# Fitting a nanobody to the helical face of a DUF1330 protein

The site on this bacterial DUF1330 domain-containing protein posed a problem of mixed chemistry. Its helices displayed aromatic and aliphatic side chains alongside charged ones, so a binder had to cover nonpolar surface while leaving the charges with water or a suitable partner.

Target sequence: MSEKTLMIVNAVLNPEEKEAFTYYSAQSTPLFKNAGAKPIGKYKITENIVGDKKLQVVVVMEFPNSQVITDVFESEAYKALLPFRDKAFINLNVYIGN

Starting nanobody (VHH) sequence: QWQLVESGGGLVQAGGSLRLSCTASGFPASRYLTGWYRQTAGNEREWVAFIFPSGGTLYADSVKGRFTISRDNAKNTVYLQMNSLKPEDTAVYYCAATVHRNAGSLLVPALYWGQGTPVTVSS

In silico complex, binder last:
């Protein structure tokens, strides 16, 4: 039994920047897929039970290890997408877990 | 034979205006996400503005409301109109286009760069 590495994405989309989101999503997805991403789930958040921090969607993906995730985020290909990421999301948090 | 050539940089007083031009050759700028970065001494390039093939635009927070990006498809040229300039806007401005290159079996985003045009905003 080997541990699996998860990438967990907590996001609030900026509805006024749909084109930036569409571009970011289309261009980043292949980078993560090539790094070995296996989708676990995509969850629309419908209400807060405890806390006041807004959250719209949680995406969970599994990867072979944390290094492949870090390598994507440090790649020149991914860095070219940062302007669009910065505008596409009101809030974006990405975590590595297990 | 792709080329991006910037022009229009120079010296301007704070509060003034400049218009930068980026003329593309070898490809139609209207089919690529094209825009501007800037770089101050000792720092990495930072993005400033982009224009999508659709005509939609994107601005860094530090320039929004003061800078306007536009495109003239007949001239294959992208413009950056810079108004209300501040000394902090002093930098070398680079035109860039988002392209794709091969990385093994995958096409990945990359930036194709111009040579840069210096802008100095004096106080």
């Amino acid at each position: 039994m080997s541990e699996k590495t998860l990438m967990i994405v907590n996001a609030v989309l900026n509805p006024e920047e749909k084109e930036a989101f569409t571009y970011y999503s289309a261009q980043s997805t292949p980078l993560f897929k090539n790094a070995g991403a296996k989708p676990i789930g995509k969850y629309k958040i419908t209400e807060n039970i405890v806390g006041d921090k807004k959250l719209q969607v949680v995406v969970v993906m599994e990867f072979p290890n944390s290094q492949v995730i870090t390598d994507v985020f440090e790649s020149e290909a991914y860095k070219a997408l940062l302007p669009f990421r910065d505008k596409a999301f009101i809030n974006l948090n990405v975590y590595i877990g297990n | 034979q792709w080329q991006l050539v910037e022009s229009g940089g120079g010296l301007v007083q704070a509060g003034g205006s400049l218009r930068l031009s980026c003329t593309a050759s070898g490809f139609p700028a209207s089919r690529y996400l094209t825009g501007w970065y800037r770089q101050t001494a000792g720092n990495e390039r930072e993005w400033v503005a982009f224009i999508f093939p659709s005509g939609g635009t994107l601005y860094a927070d530090s320039v929004k409301g003061r800078f306007t990006i536009s495109r003239d498809n007949a001239k294959n040229t992208v413009y950056l109109q810079m108004n209300s300039l501040k000394p902090e806007d002093t930098a070398v401005y680079y035109c860039a286009a988002t392209v794709h290159r091969n990385a093994g079996s995958l096409l990945v985003p990359a930036l194709y760069w111009g040579q840069g045009t210096p802008v100095t905003v004096s106080s």

All structures and outcomes were computed rather than measured, with each effect taken from a score of the predicted interface. Numbering is sequential along each chain and follows no antibody scheme.

At the start, binder L33 in CDR1 and F50, F52 and L58 in CDR2 gathered around target F84. The binder's W47, Y59 and D61 engaged target K87, while CDR3 lay across target Q27, P30, L31, N34, A77, A80 and L81. Each variant was built on and compared with the current lead, meaning the best design so far, initially the starting nanobody.

## 1. S54Y

S54Y in CDR2 lowered the predicted affinity and was not kept. The serine had formed a hydrogen bond with target E19, whereas the tyrosine only grazed that residue. Binder K64 also came near the like charge of target K87. Tyrosine carries its hydroxyl much farther from the backbone than serine does, probably too far to preserve the bond.

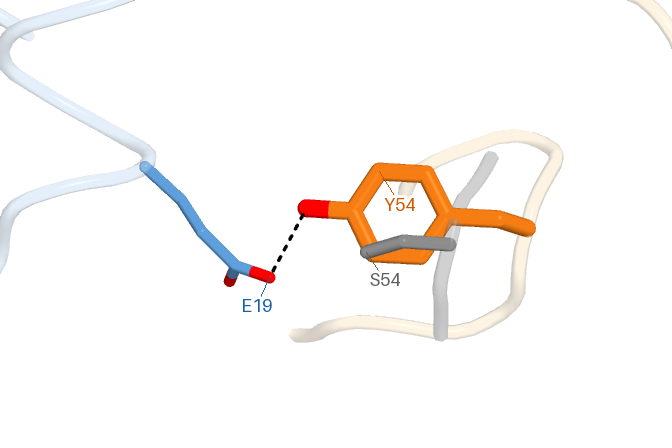
S54Y beside target E19, with the old side chain in gray, the new one in orange and the target in blue. Dashes in these pictures mark polar contacts in a single prediction; the text follows the consensus of the predictions, so the two can differ.

## 2. L33R, F52N and P109K

Together, L33R, F52N and P109K made the modelled interaction much weaker. In the current lead, L33 and F52 rested against target Y23 and F84, and P109 in CDR3 against target A77 and L81. The variant could not be placed reliably. Putting polar or charged groups on these largely nonpolar patches was plausibly costly, although no single edit could be blamed.

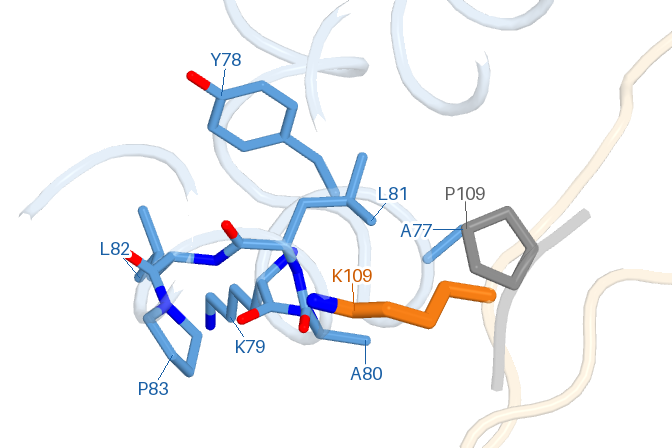
P109K, with the variant laid onto the earlier design's pose, near target residues including A77, A80 and L81.

## 3. L58R

The L58R variant was expected to be a far weaker binder. This CDR2 leucine had touched target A20, F84 and K87, and with arginine there was no dependable binding geometry. A longer, positively charged side chain may have been hard to accommodate between nonpolar surface and a lysine.

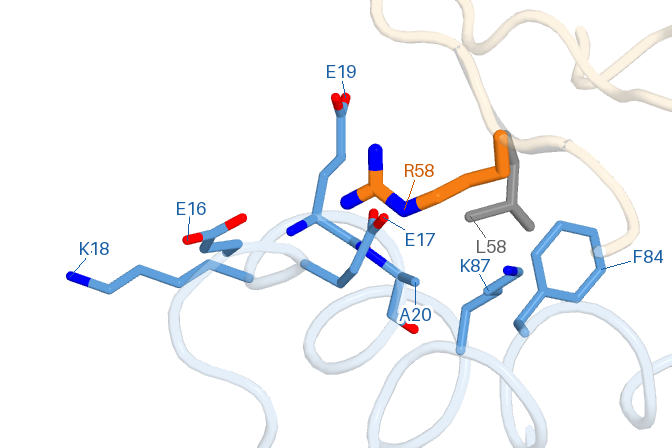
L58R among target residues including E19, A20, F84 and K87.

## 4. L111Y

L111Y in CDR3 was inferior by the score. Tyrosine sat against target A80 just as leucine had, but elsewhere in the loop L106 lost target L31, V108 lost target A77 and P109 lost target L81. The larger ring seemingly kept its own contact at the price of displacing its neighbours, a reason to inspect the whole loop after an edit.

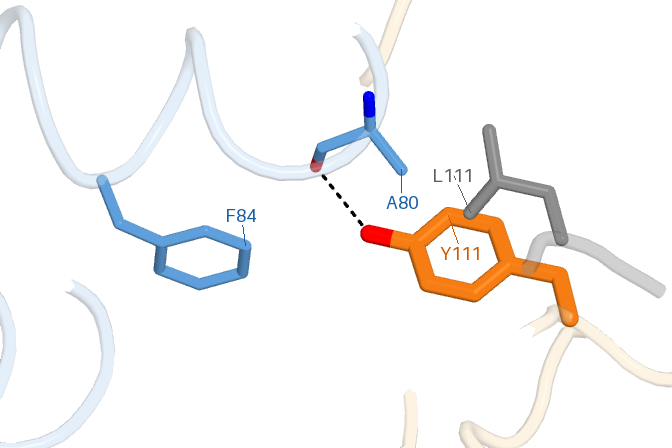
L111Y with target A80 and F84.

## 5. F52L

With F52L, predicted affinity was much lower. The CDR2 phenylalanine had spanned target E19, Y23 and F84, and the leucine variant yielded no trustworthy complex. Leucine is still hydrophobic, so the result suggested that the ring's size and flat shape mattered beside the target's aromatic residues.

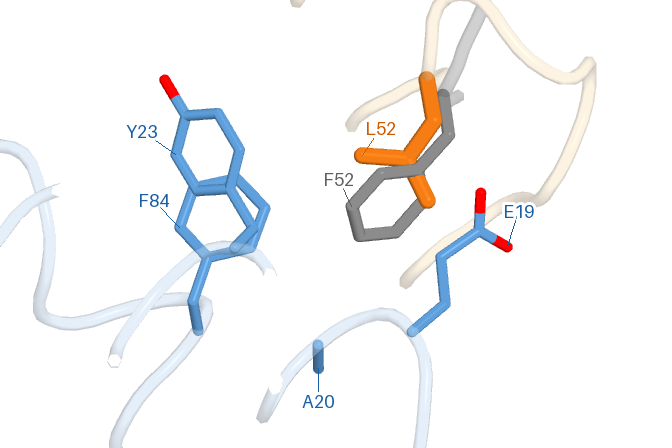
F52L with target E19, A20, Y23 and F84.

## 6. F52K, L58Y and L106T

The combination of F52K, L58Y and L106T was predicted to be strongly deleterious. F52 and L58 had both met target F84, while L106 had covered target P30, L31 and N34. The new contacts were too uncertain to read. Given the F52L result, loss of the ring at 52 was a reasonable suspect, but this variant did not separate the edits.

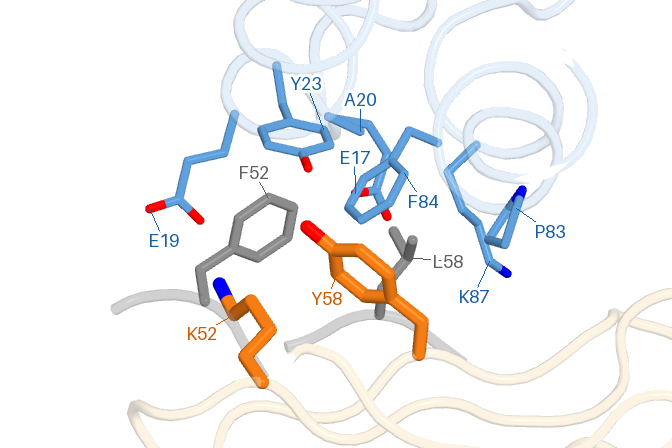
L58Y and F52K near target residues including E19, Y23, F84 and K87.

## 7. S54D

The modelled interaction became far weaker with S54D. Serine had been hydrogen-bonded to target E19, and the aspartate variant had no well-defined placement. Aspartate normally cannot donate a side-chain hydrogen bond, and its negative charge would be expected to repel the glutamate. That may explain why it cost more than tyrosine had.

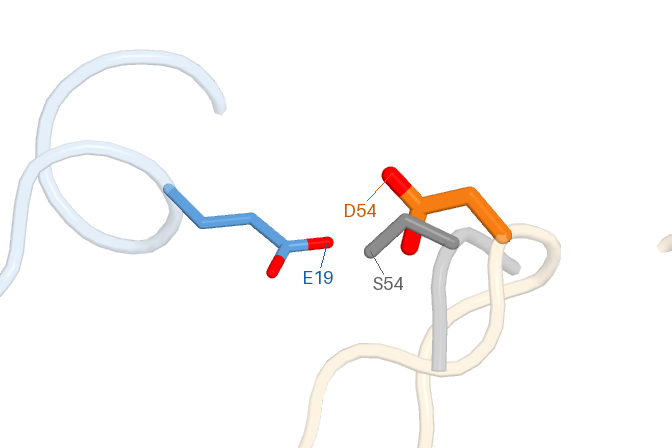
S54D next to target E19.

## 8. F52M

F52M was far inferior by the score, and the starting nanobody remained the current lead. No reliable model showed what replaced the ring's contacts with target E19, Y23 and F84. Flexible methionine, like branched leucine, could not stand in for phenylalanine, supporting the inference that hydrophobicity alone was insufficient here.

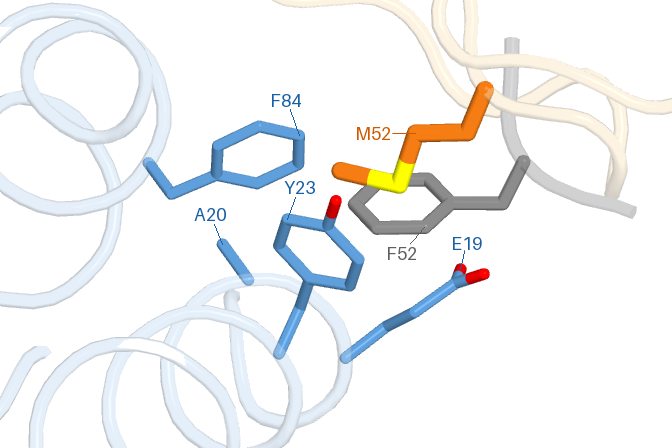
F52M with target E19, A20, Y23 and F84.

## 9. L58I

L58I gave a much higher predicted affinity, and this variant became the current lead. Isoleucine retained the contacts with target F84 and K87 but exchanged target A20 for P83. Binder T98 also came to rest on F84, while binder K64 approached K87, a potentially unfavorable pairing of like charges.

Leucine and isoleucine have the same atoms and differ in where they branch. Branching nearer the backbone apparently suited the helix surface formed by target P83, F84 and K87.

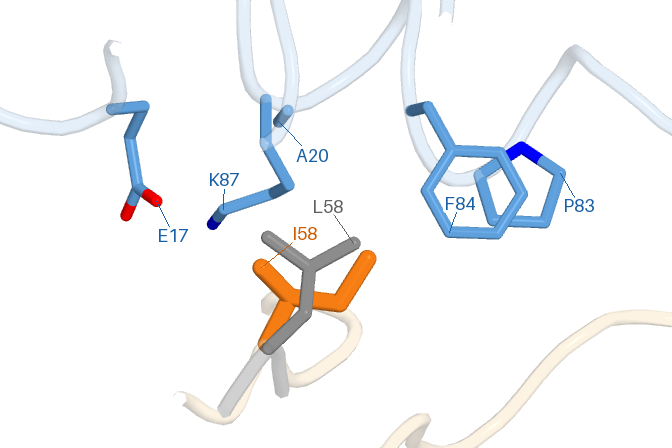
L58I with target E17, A20, P83, F84 and K87.

## 10. I58L, V108Y and A110V

A variant carrying I58L, V108Y and A110V was expected to be a much weaker binder. I58 had fitted against target P83, F84 and K87, and V108 against target L31 and A77, while A110 had no consistent partner. The variant's position on the target was uncertain. Undoing L58I probably contributed, but the starting design had a defined interface with leucine there, so the CDR3 edits may have added to the loss.

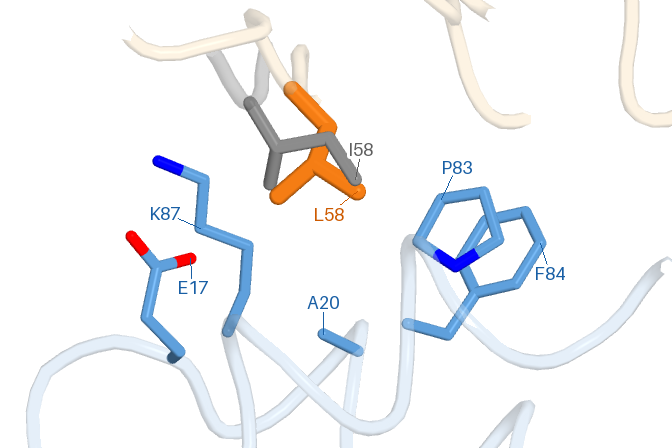
I58L with target E17, A20, P83, F84 and K87.

## 11. T98V

T98V in CDR3 was predicted to be beneficial and was carried forward. In the current lead, threonine had touched target F84 and formed a hydrogen bond with target Y23. Valine kept the F84 contact and gave up the bond, while binder F52 gained packing against Y23. Replacing a hydroxyl with a methyl changes the shape very little, so nonpolar packing seemed to be worth more here than that hydrogen bond.

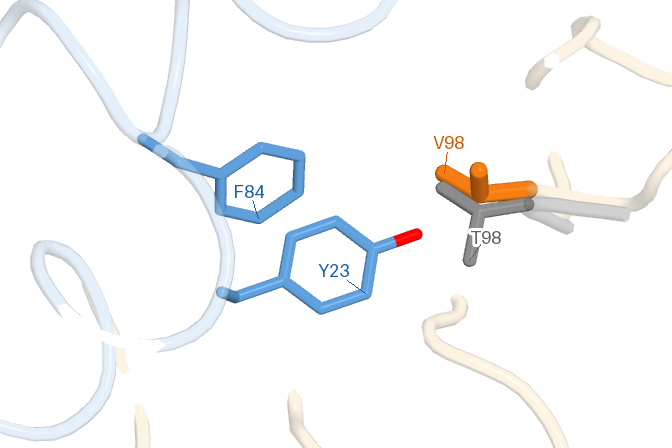
T98V with target Y23 and F84.

## 12. I58D

Predicted affinity fell sharply with I58D. Isoleucine had lain against target P83, F84 and K87, and no credible arrangement emerged for aspartate. An acid might in principle pair with K87, but losing nonpolar contact and shielding a charge from water likely outweighed any such benefit. Charges of both signs had now fared badly at this position.

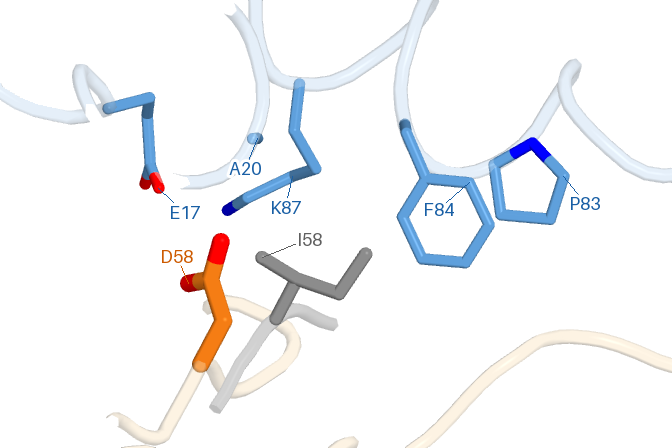
I58D with target E17, A20, P83, F84 and K87.

## 13. T57R

T57R in CDR2 was predicted to be neutral, so the current lead stayed. Threonine had only brushed target E17, and arginine found no lasting contact, even with that opposite charge. Although adjacent to 58 in sequence, position 57 appeared to contribute little to the interface.

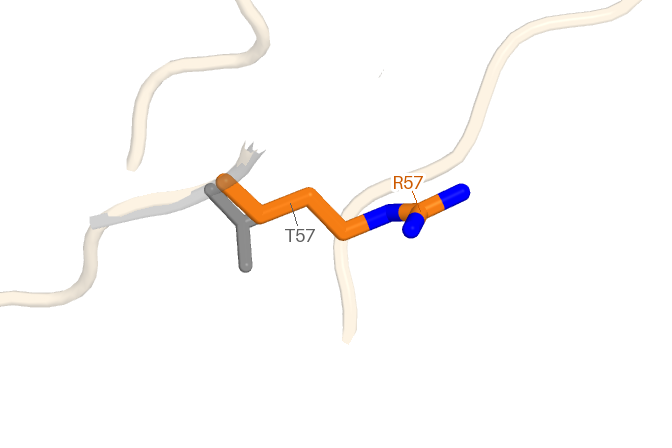
T57R, with no target residue near enough to be drawn.

## 14. Y59W, L106Y and L111T

Y59W, L106Y and L111T together weakened the modelled interaction and were dropped. Position 59 kept its hydrogen bond to target K87, understandably for a bond made through the backbone. Y106 retained target N34 but lost P30, and T111 scarcely reached target A80. Binder K64 no longer sat close to K87, yet any relief from repulsion was insufficient. Thinner CDR3 packing offered a plausible explanation, with each edit's share unresolved.

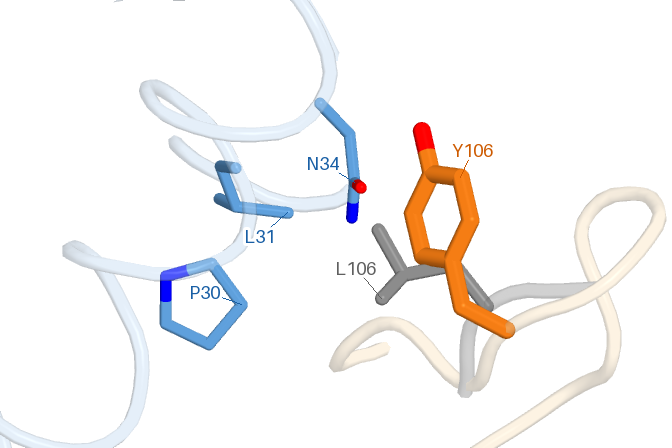
L106Y with target P30, L31 and N34.

## 15. F50W, F52Y and V98K

The variant with F50W, F52Y and V98K was far inferior by the score. All the replaced residues had contacted target F84, with F50 also on target P83 and F52 on target E19, A20 and Y23. The new complex could not be modelled with confidence. Larger rings may have crowded this cluster, or lysine may have brought a charge into it, and the two possibilities could not be told apart.

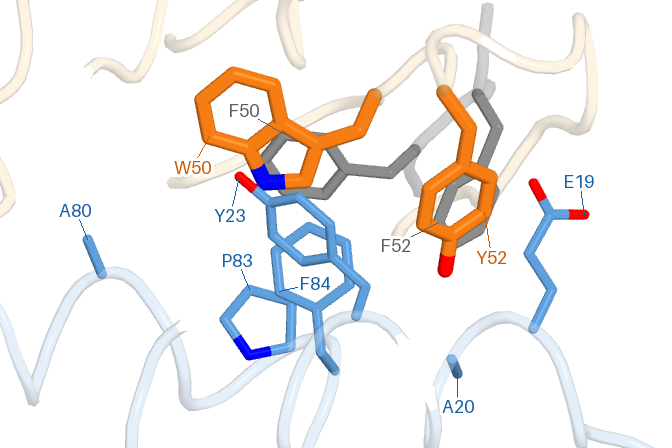
F52Y and F50W near target residues including Y23, P83 and F84.

## 16. R31S, L33P and A110M

The modelled interaction got stronger with R31S, L33P and A110M, and all three passed into the current lead. Position 31 had no stable target contact before or after. Proline at 33 met target Y23 and F84 as leucine had, and methionine at 110 skimmed target A80 as alanine had. The contacts therefore did not explain the gain. Proline might have stiffened CDR1, but its effect was not isolated.

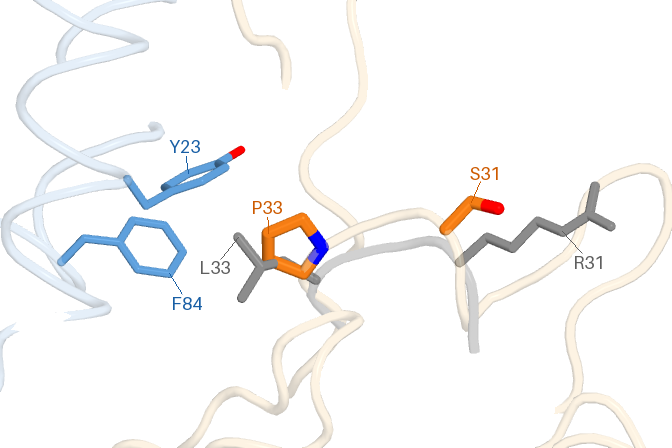
L33P and R31S with target Y23 and F84.

## 17. M110D

M110D left predicted affinity about the same and was not adopted. Either side chain made only glancing contact with target A80, although binder P109 picked up target L31 in the variant. The tolerance of aspartate here, unlike at 54 or 58, suggested a peripheral position where a charge could stay hydrated.

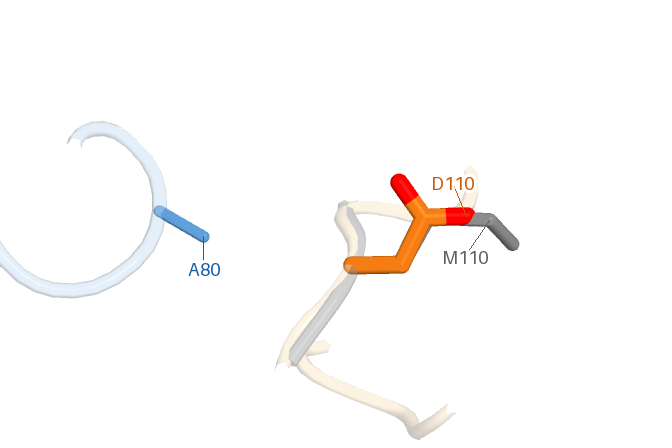
M110D beside target A80.

## 18. Y32L, H100T and M110A

Taken together, Y32L, H100T and M110A were level with the current lead by the score and were not kept. Position 32 still lacked a regular partner, and 110 stayed at the fringe of target A80. The hydrogen bond from H100 to target Q27 disappeared, as did the contact of L106 with target P30. Those contacts seemed to carry little weight, unless the edits compensated for one another.

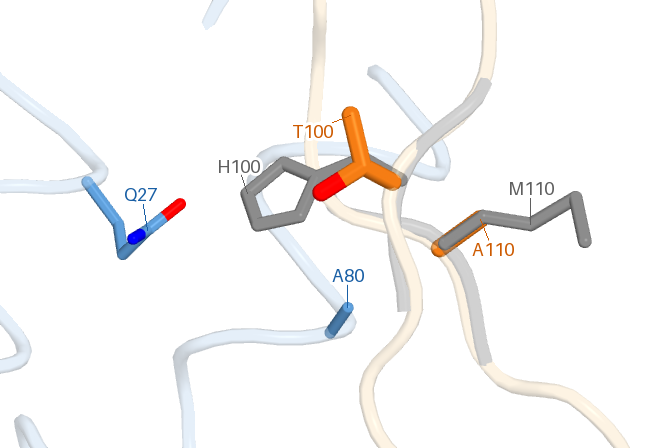
H100T and M110A with target Q27 and A80.

## 19. L106T

On its own, L106T was predicted to be neutral, leaving the current lead in place. Leucine had leaned on target P30 and N34, whereas threonine kept only a faint contact with N34. This part of CDR3 apparently added little in this design, showing that a visible contact need not be an important one.

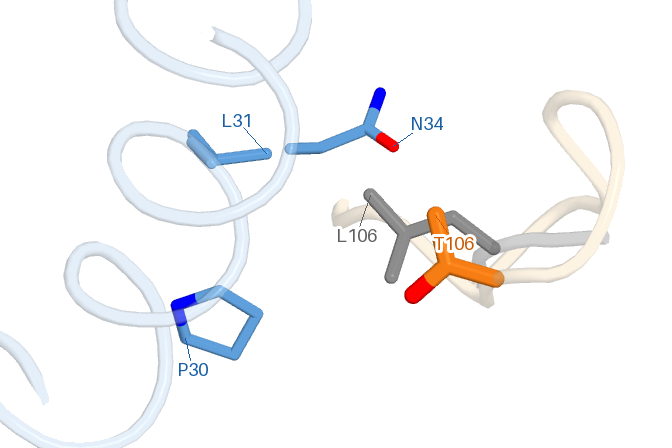
L106T with target P30, L31 and N34.

## What the target wants from a binder

The best design was variant 16, which carried R31S, L33P, L58I, T98V and A110M relative to the start and was expected to be a far stronger binder.

Final sequence: QWQLVESGGGLVQAGGSLRLSCTASGFPASSYPTGWYRQTAGNEREWVAFIFPSGGTIYADSVKGRFTISRDNAKNTVYLQMNSLKPEDTAVYYCAAVVHRNAGSLLVPMLYWGQGTPVTVSS

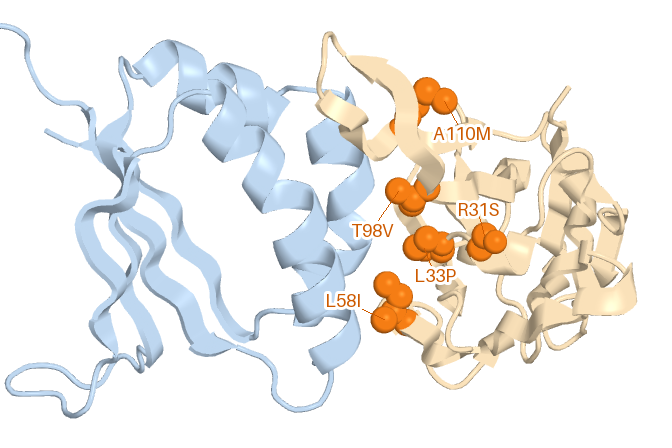
The final complex, with the target in pale blue, the binder in pale orange and the side chains that differ from the start as orange spheres.

The predictions favored a closely fitted nonpolar cluster around target F84 and the nearby Y23 and P83. On the binder, this meant phenylalanine at 52, isoleucine at 58 and valine at 98, accompanied by F50 and P33, whose individual contributions were not isolated. Shape appeared to matter greatly, since leucine was much less favored at both 52 and 58.

Around that cluster, the favored design kept a small hydrogen-bond donor, S54, facing target E19. Binder W47 packed against target P83, D86 and K87 and formed a hydrogen bond with D86, while the Y59 backbone and a salt bridge from D61 held K87. W47 and D61 were never varied, so their importance remained untested. In CDR3, nonpolar V108, P109 and L111 covered target L31, A77, A80 and L81. Binder positions 57, 106 and 110 each accepted a polar or charged replacement with little predicted effect.

The predictions argued against an acid or a bulky ring at 54, tyrosine at 111, loss of the aromatic ring at 52, and charge of either sign at 58.